User: The target is a winged helix-turn-helix domain-containing protein from Terriglobia.

Target sequence: MSEEKRNWREDLKIFRERLGGLTEAKKALAKDQRDTTKAIQEALKEGPRTVPEISSLTKIPTQKVLWYIMAMKRYNKVAEAGQAGDYYRYQWKEASS

Starting minibinder sequence: SKELFNRLFDEALKIADKVPDKEVSSLLKEAIREFKALGDNGVESREEVVEAAKEFMLRFLIVNGGSEEDLEEVAKAFHEYKEEEAAQ

Co-folded model of the target and the binder:
């Protein structure tokens, strides 16, 4: 077996361990999840925005914003509302826009 | 290099397209395209985008019940990219 195959298996192992954190980490994650959701919702209050715009308004890193946007799309909280260049604009679905 | 970056994201899209859950597949492809745009437009460095996209795909697949085969394909693709970049 090549060293290459063992290296990516180690990456997976480390990643799985990071996701299965301690009970206190899970409580902090739940609070962070609520705070992040609220911040993104506030950023979308005035209309559709791109991921970089949301990141700038909330000061949340783009990777984290994208994670939440895709999760919110899966639960029908957010939808695409056009494009700005290479980026989709996202809107909060509760809005009448 | 830009060429390797583009080929990596093309491979990532192919992996996402093979995911049986069509909703998960569609969301993965959309996120992969959004990550690529961040790198292409200089919002984030390509190195940061590659790491972020890897973590996104692995986490999204794990949380949404992705198969071990899909997870291994992602881990392998991003590892091979890093090895090819290091060889240049």
């Amino acid at each position: 077996m090549s060293e290459e195959k063992r290296n990516w298996r180690e990456d997976l192992k480390i990643f799985r361990e990071r996701l299965g954190g301690l009970t206190e980490a899970k409580k902090a994650l739940a609070k962070d999840q609520r705070d992040t959701t609220k911040a993104i919702q506030e950023a979308l209050k005035e209309g559709p925005r791109t991921v970089p715009e949301i990141s700038s308004l909330t000061k949340i890193p783009t990777q984290k914003v994208l994670w939440y946007i895709m999760a919110m799309k899966r639960y029908n909280k957010v939808a695409e509302a056009g494009q700005a260049g290479d980026y989709y604009r996202y809107q909060w679905k509760e809005a009448s826009s | 290099s830009k060429e390797l970056f583009n080929r990596l994201f093309d491979e990532a899209l192919k992996i996402a397209d093979k995911v049986p859950d069509k909703e998960v597949s569609s969301l993965l492809k959309e996120a992969i395209r959004e990550f690529k745009a961040l790198g292409d437009n200089g919002v984030e460095s390509r190195e940061e985008v590659v790491e972020a996209a890897k973590e996104f795909m692995l986490r999204f697949l794990i949380v949404n019940g992705g198969s071990e085969e899909d997870l291994e394909e992602v881990a392998k693709a991003f590892h091979e990219y890093k090895e090819e970049e290091a060889a240049q």

Advisor: All structures and effects on binding here are a model's predictions, not measurements.

User: What does E30V do to the binder?

Advisor: Glu30, in helix 2, lies against the target's Met70 and Tyr88, forms a salt bridge with Lys73 and hydrogen bonds to Tyr90, but sits near the like-charged Glu80. The variant is predicted to bind about as well as the start and is not kept. Valine retains only the packing on Met70 and Tyr88. Relief from Glu80's repulsion may offset the lost polar bonds.

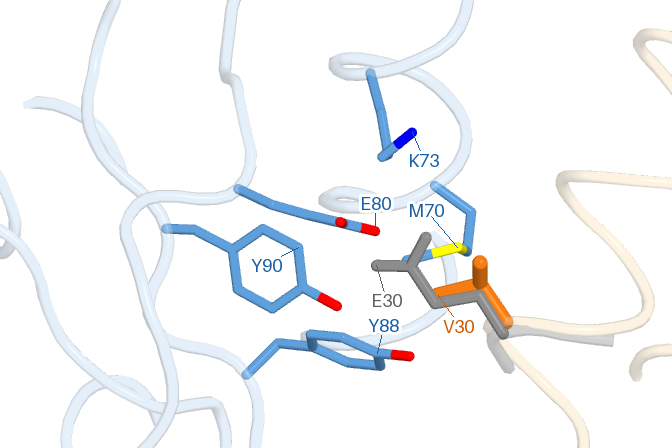
E30V near the target's Met70, Lys73 and Tyr88, with the old side chain gray, the new one orange and target residues blue. Each close-up shows one of several predicted models, with close polar atoms joined by dashes; the discussion ignores those that don't recur across predictions.

User: And E30H together with K54A?

Advisor: This replaces the same glutamate, along with Lys54 in helix 3, which has no lasting target contact. The pair underperforms the start in silico. His30 hydrogen bonds to the target's Glu80 and Tyr90 but makes no salt bridge with Lys73, and the binder's Glu34 loses its hydrogen bond to Tyr88. Valine gave up that salt bridge without penalty, so its loss alone is an unlikely explanation, and either mutation could be responsible.

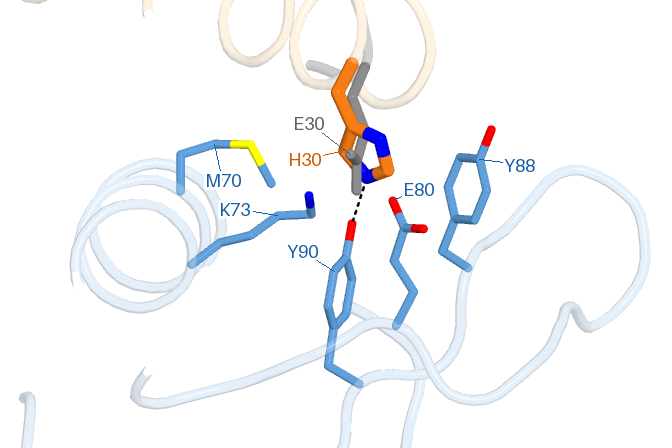
E30H beside the target's Lys73, Glu80 and Tyr90.

User: What about E34Q?

Advisor: Glu34, in helix 2, rests on the target's Leu66 and hydrogen bonds to the backbone of Tyr88. The mutation is predicted to strengthen binding, making this the best design so far. Gln34 keeps both contacts and adds a hydrogen bond to the backbone of Asp86. An amide can donate hydrogen bonds as well as accept them, which probably suits this exposed backbone better than a carboxylate does.

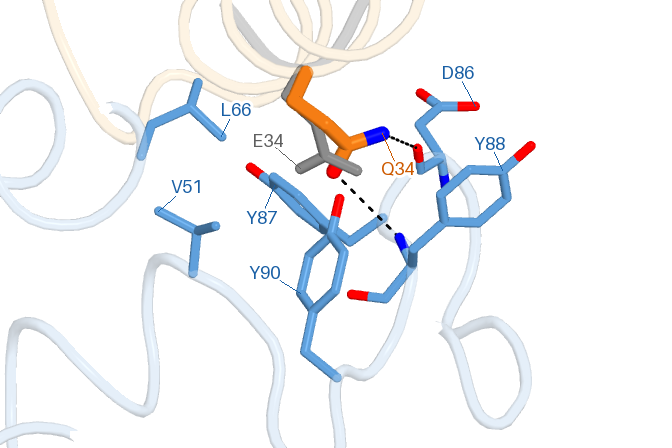
E34Q with the target's Leu66, Asp86 and Tyr88.

User: With Gln34 in place, how do A37K and A52D fare?

Advisor: Ala37, in helix 2, nestles against the target's Asp86 and Tyr87, its backbone hydrogen bonding to Tyr87. Ala52, in helix 3, touches Gln63. The variant comes out far behind in the prediction. Both new residues keep the same neighbors, but the bond from position 37 disappears, as do Gln34's bonds to the target backbone. A long lysine may disturb the close fit, or the aspartate may be costly to bury.

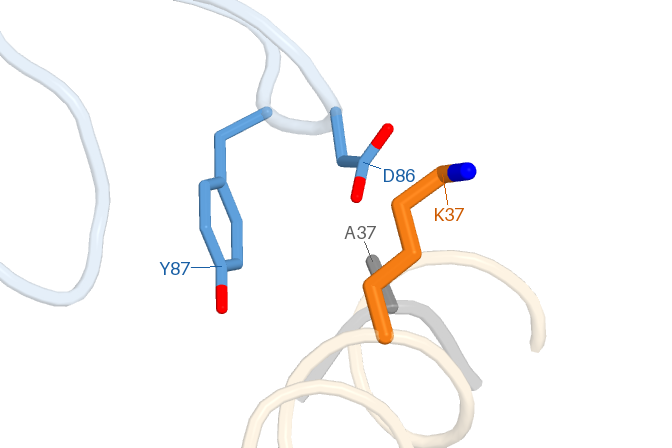
A37K next to the target's Asp86 and Tyr87.

User: Suppose A37Y is paired with N41I.

Advisor: Besides Ala37, this changes Asn41 in the same helix, which hydrogen bonds to the target's Asp86 and leans on Tyr87. The pair is predicted to destabilize the complex greatly. Tyr37 touches Tyr87 without the backbone hydrogen bond, Ile41 makes no lasting contact, and Gln34 loses its bond to Tyr88. Both larger residues tried at 37 hint that space is tight, though neither is tested alone.

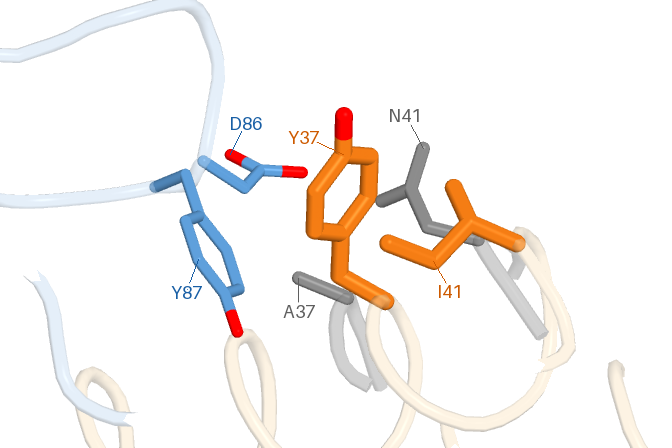
A37Y and N41I by the target's Asp86 and Tyr87.

User: What happens with L58W?

Advisor: Leu58, in helix 3, has no consistent target contact in the best design so far. Predicted binding is essentially unchanged, so leucine stays. Tryptophan reaches the target's Asp11, Leu12 and Phe15, but the added contact brings no evident gain, perhaps because accommodating the large ring costs as much as it returns.

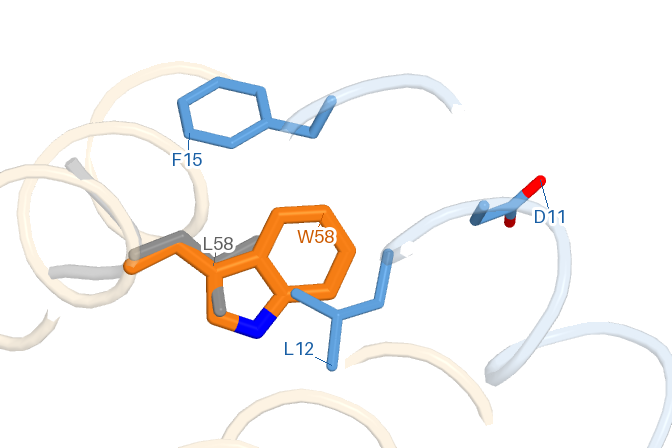
L58W alongside the target's Asp11, Leu12 and Phe15.

User: And E48A?

Advisor: Glu48, in helix 3, makes no persistent contact with the target. The variant outperforms the best design so far in silico and takes its place. Alanine makes no contact either, so the interface does not explain the gain. Its strong helix preference, or the removal of a charge from an acidic stretch of the binder, might help.

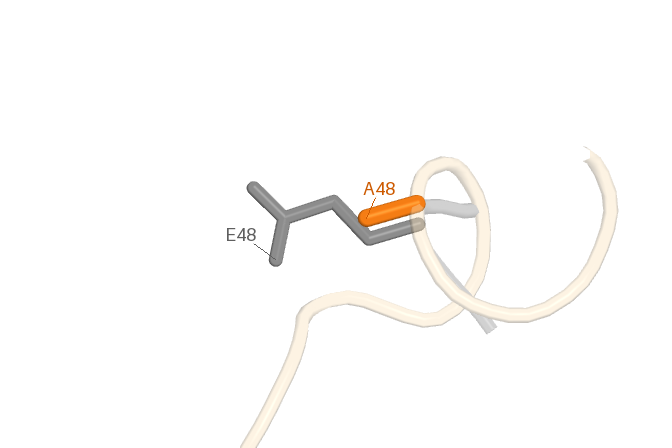
E48A, with no target residue close enough to be drawn.

User: On the design carrying Gln34 and Ala48, what does F56Y do?

Advisor: Phe56, in helix 3, packs against the target's Trp67 and Met70. The mutation is predicted to weaken binding sharply. Tyrosine touches the same residues, but the binder's Phe60 comes off Trp67, and its Leu38 and Val43 leave Pro52. The added hydroxyl probably fits poorly in this hydrophobic patch and shifts the surrounding packing.

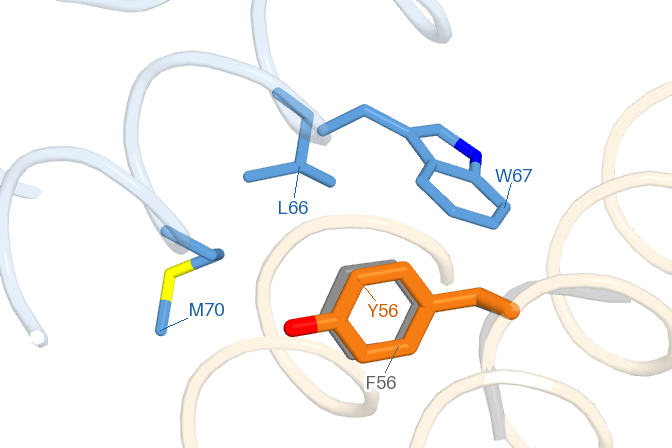
F56Y against the target's Trp67 and Met70.

User: How about Q34I with F56L?

Advisor: These replace Gln34, which touches the target's Leu66 and bonds to the Asp86 and Tyr88 backbone, and Phe56, on Trp67 and Met70. The variant is predicted to bind worse. Ile34 packs on Val51, Leu66, Tyr87 and Tyr90, but its side chain cannot hydrogen bond. Leu56 keeps Trp67 and trades Met70 for Leu66. Either loss could account for the result.

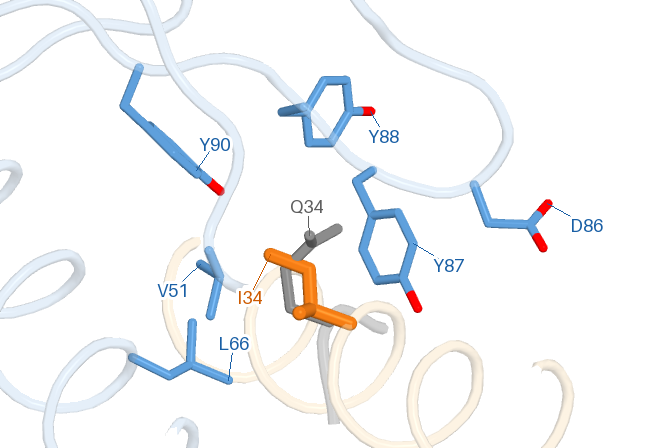
Q34I among the target's Val51, Leu66, Tyr87 and Tyr90.

User: And V43L combined with F56Y?

Advisor: Val43, in the loop after helix 2, touches the target's Pro52, while Phe56 sits on Trp67 and Met70. This variant falls far behind in the prediction. The model finds no reliable placement for the binder, so new contacts cannot be described. F56Y alone already carries a large predicted penalty, and Leu43 evidently does not rescue it.

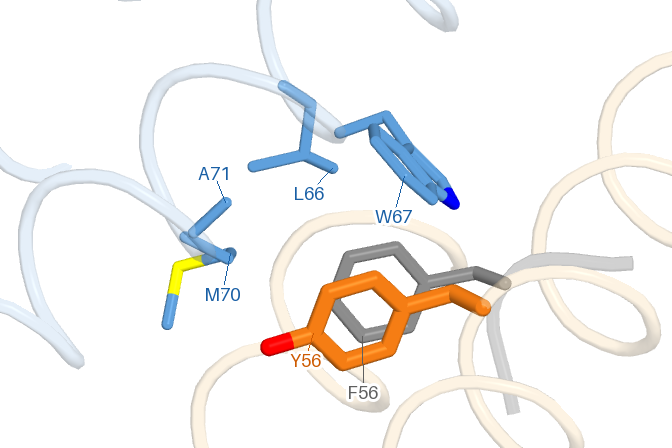
F56Y with the target's Leu66, Trp67, Met70 and Ala71.

User: What does Q34F do by itself?

Advisor: It replaces the amide that lies on the target's Leu66 and bonds to the Asp86 and Tyr88 backbone. The mutation is predicted to destabilize the complex. The ring touches Val51, Pro52, Thr62, Leu66 and Tyr87, but the hydrogen bonds are gone, and the binder's Leu38 loses Pro52 and Thr62. As with isoleucine, broader hydrophobic contact does not seem to replace bonds to the backbone.

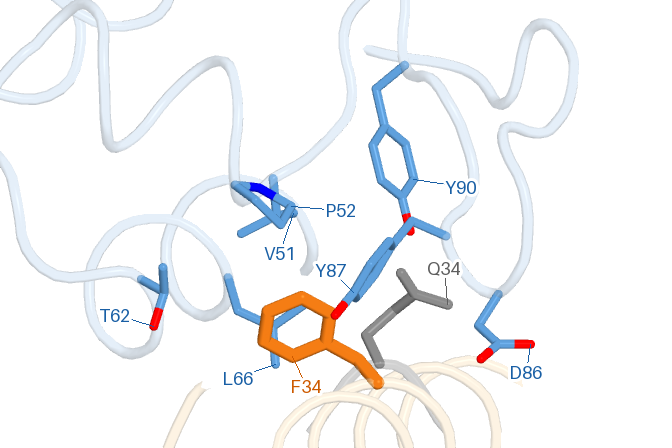
Q34F among the target's Val51, Pro52, Thr62, Leu66 and Tyr87.

User: What about E30R and I62M?

Advisor: Glu30 pairs with the target's Lys73 and bonds to Tyr90, and Ile62, in helix 3, touches Leu19. The variant underperforms by a wide margin in silico. Arg30 forms a salt bridge with Glu80 and a hydrogen bond to Tyr88, giving up Lys73 and Tyr90. Met62 spreads over Phe15, Arg16 and Leu19. A positive charge near Lys73, or a flexible methionine, may be costly, but the contacts do not settle it.

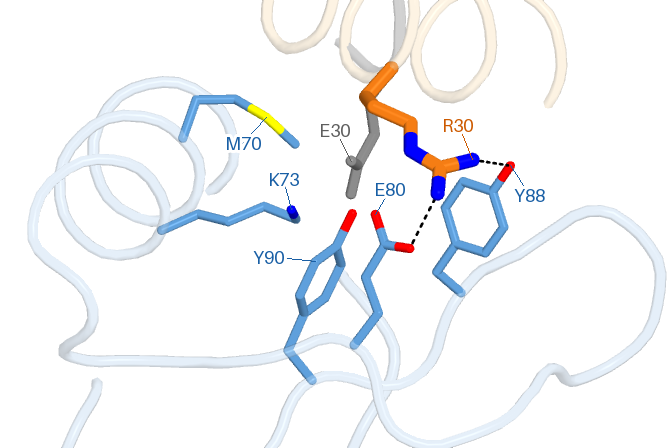
E30R near the target's Lys73, Glu80 and Tyr88.

User: How does F60M fare?

Advisor: Phe60, in helix 3, packs on the target's Trp67. The variant is predicted to bind much worse. Methionine holds no stable target contact, and the binder's Leu38 and Val43 slip off Pro52. A rigid aromatic ring probably supports the packing around Trp67 in a way a flexible chain cannot.

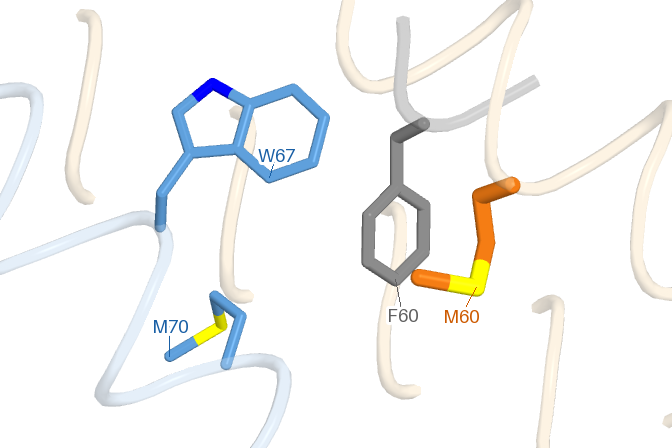
F60M by the target's Trp67 and Met70.

User: And F56I with A75V?

Advisor: Phe56 covers the target's Trp67 and Met70, while Ala75, in helix 4, only grazes Trp8 and Leu12. Together the mutations are predicted to weaken binding greatly. Val75 packs on Trp8, but Ile56 retains only Trp67. Every replacement so far suggests that position 56 prefers phenylalanine's flat, nonpolar shape, although valine's weaker helix preference could also contribute here.

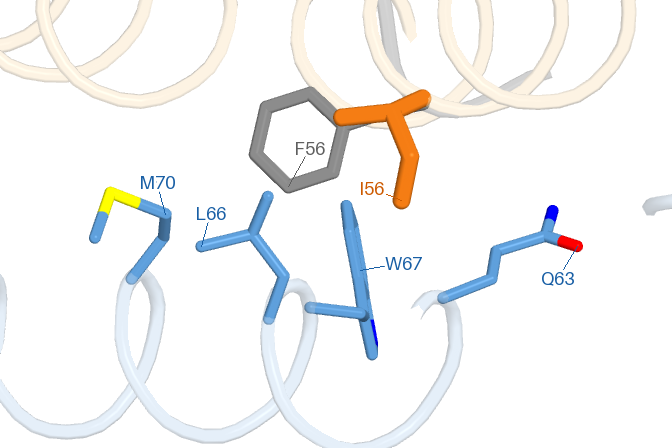
F56I beside the target's Leu66, Trp67 and Met70.

User: What is the effect of L27A?

Advisor: Leu27, in helix 2, lies across the target's Met70, Lys73 and Arg74. The variant comes out far behind in the prediction. Alanine merely brushes Met70 and reaches neither basic residue. Lysine and arginine have long nonpolar stems, and leucine probably earns its place by covering them along with the methionine.

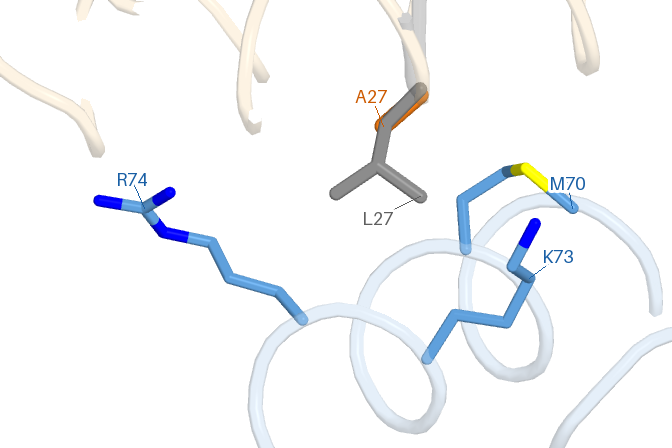
L27A facing the target's Met70, Lys73 and Arg74.

User: And L38G?

Advisor: Leu38, in helix 2, fits against the target's Pro52, Thr62 and Tyr87. The mutation is predicted to weaken binding. Glycine makes a backbone hydrogen bond to Tyr87 but loses all that packing. The likely costs are an unfilled space and a more flexible helix.

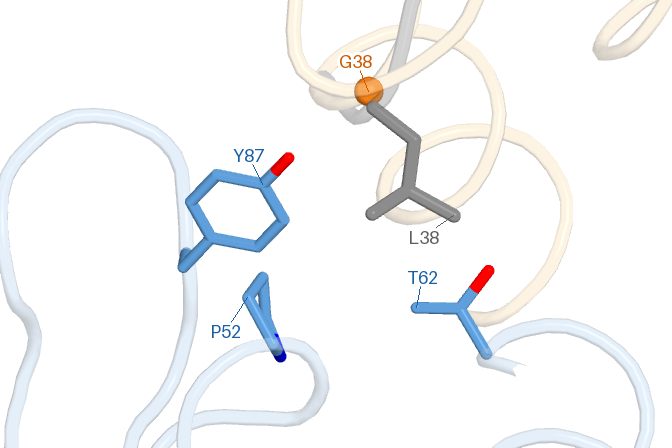
L38G with the target's Pro52, Thr62 and Tyr87.

User: What about V43E with A53L?

Advisor: Val43 touches the target's Pro52 from its loop, and Ala53, in helix 3, has no regular target contact. The pair is predicted to stabilize the complex and becomes the best design so far. Glu43 still touches Pro52, and Leu53 stays off the target, so the contacts offer no explanation. Glutamate may suit an exposed loop, or leucine may improve the binder's own packing, but neither is tested alone.

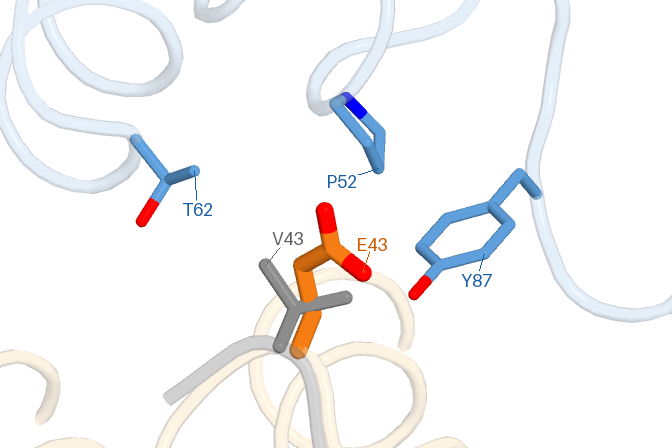
V43E near the target's Pro52, Thr62 and Tyr87.

User: Which design is best overall?

Advisor: The one carrying E34Q, V43E, E48A and A53L. It is predicted to bind far better than the start, with a confidently modelled interface.

Final sequence: SKELFNRLFDEALKIADKVPDKEVSSLLKEAIRQFKALGDNGEESREAVVEALKEFMLRFLIVNGGSEEDLEEVAKAFHEYKEEEAAQ

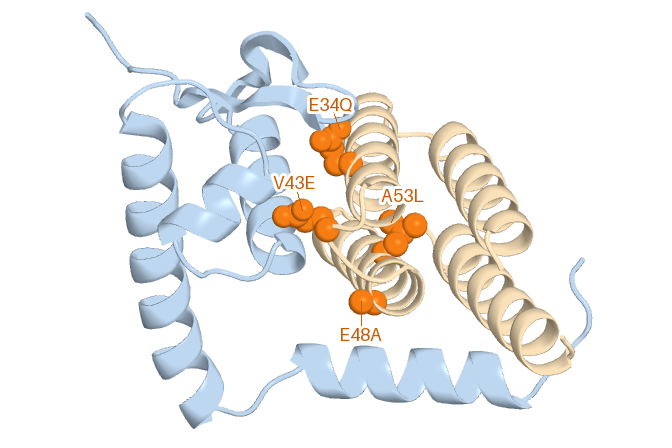
The final complex, with the target pale blue, the binder pale orange and side chains that differ from the start as orange spheres.

User: So what does this target want from a binder?

Advisor: The predictions favor hydrophobic cover for the target helix bearing Trp67 and Met70: phenylalanines at binder positions 56 and 60, and leucine at 27, reaching the stems of Lys73 and Arg74. Leucine at 38 fills the space by Pro52, Thr62 and Tyr87. Along the target's Asp86 to Tyr88, they favor a polar fit, with glutamine at 34 bonding to the backbone and, less certainly, a small alanine at 37 and asparagine at 41.

They disfavor a hydroxyl at 56, methionine at 60, trimming either leucine, and exchanging Gln34's hydrogen bonds for hydrophobic bulk. Position 30 tolerates valine and 58 tolerates tryptophan, without predicted gain. Positions at the edge or off the interface also deserve attention, since Ala48, and Glu43 together with Leu53, improve predicted binding without making new target contacts.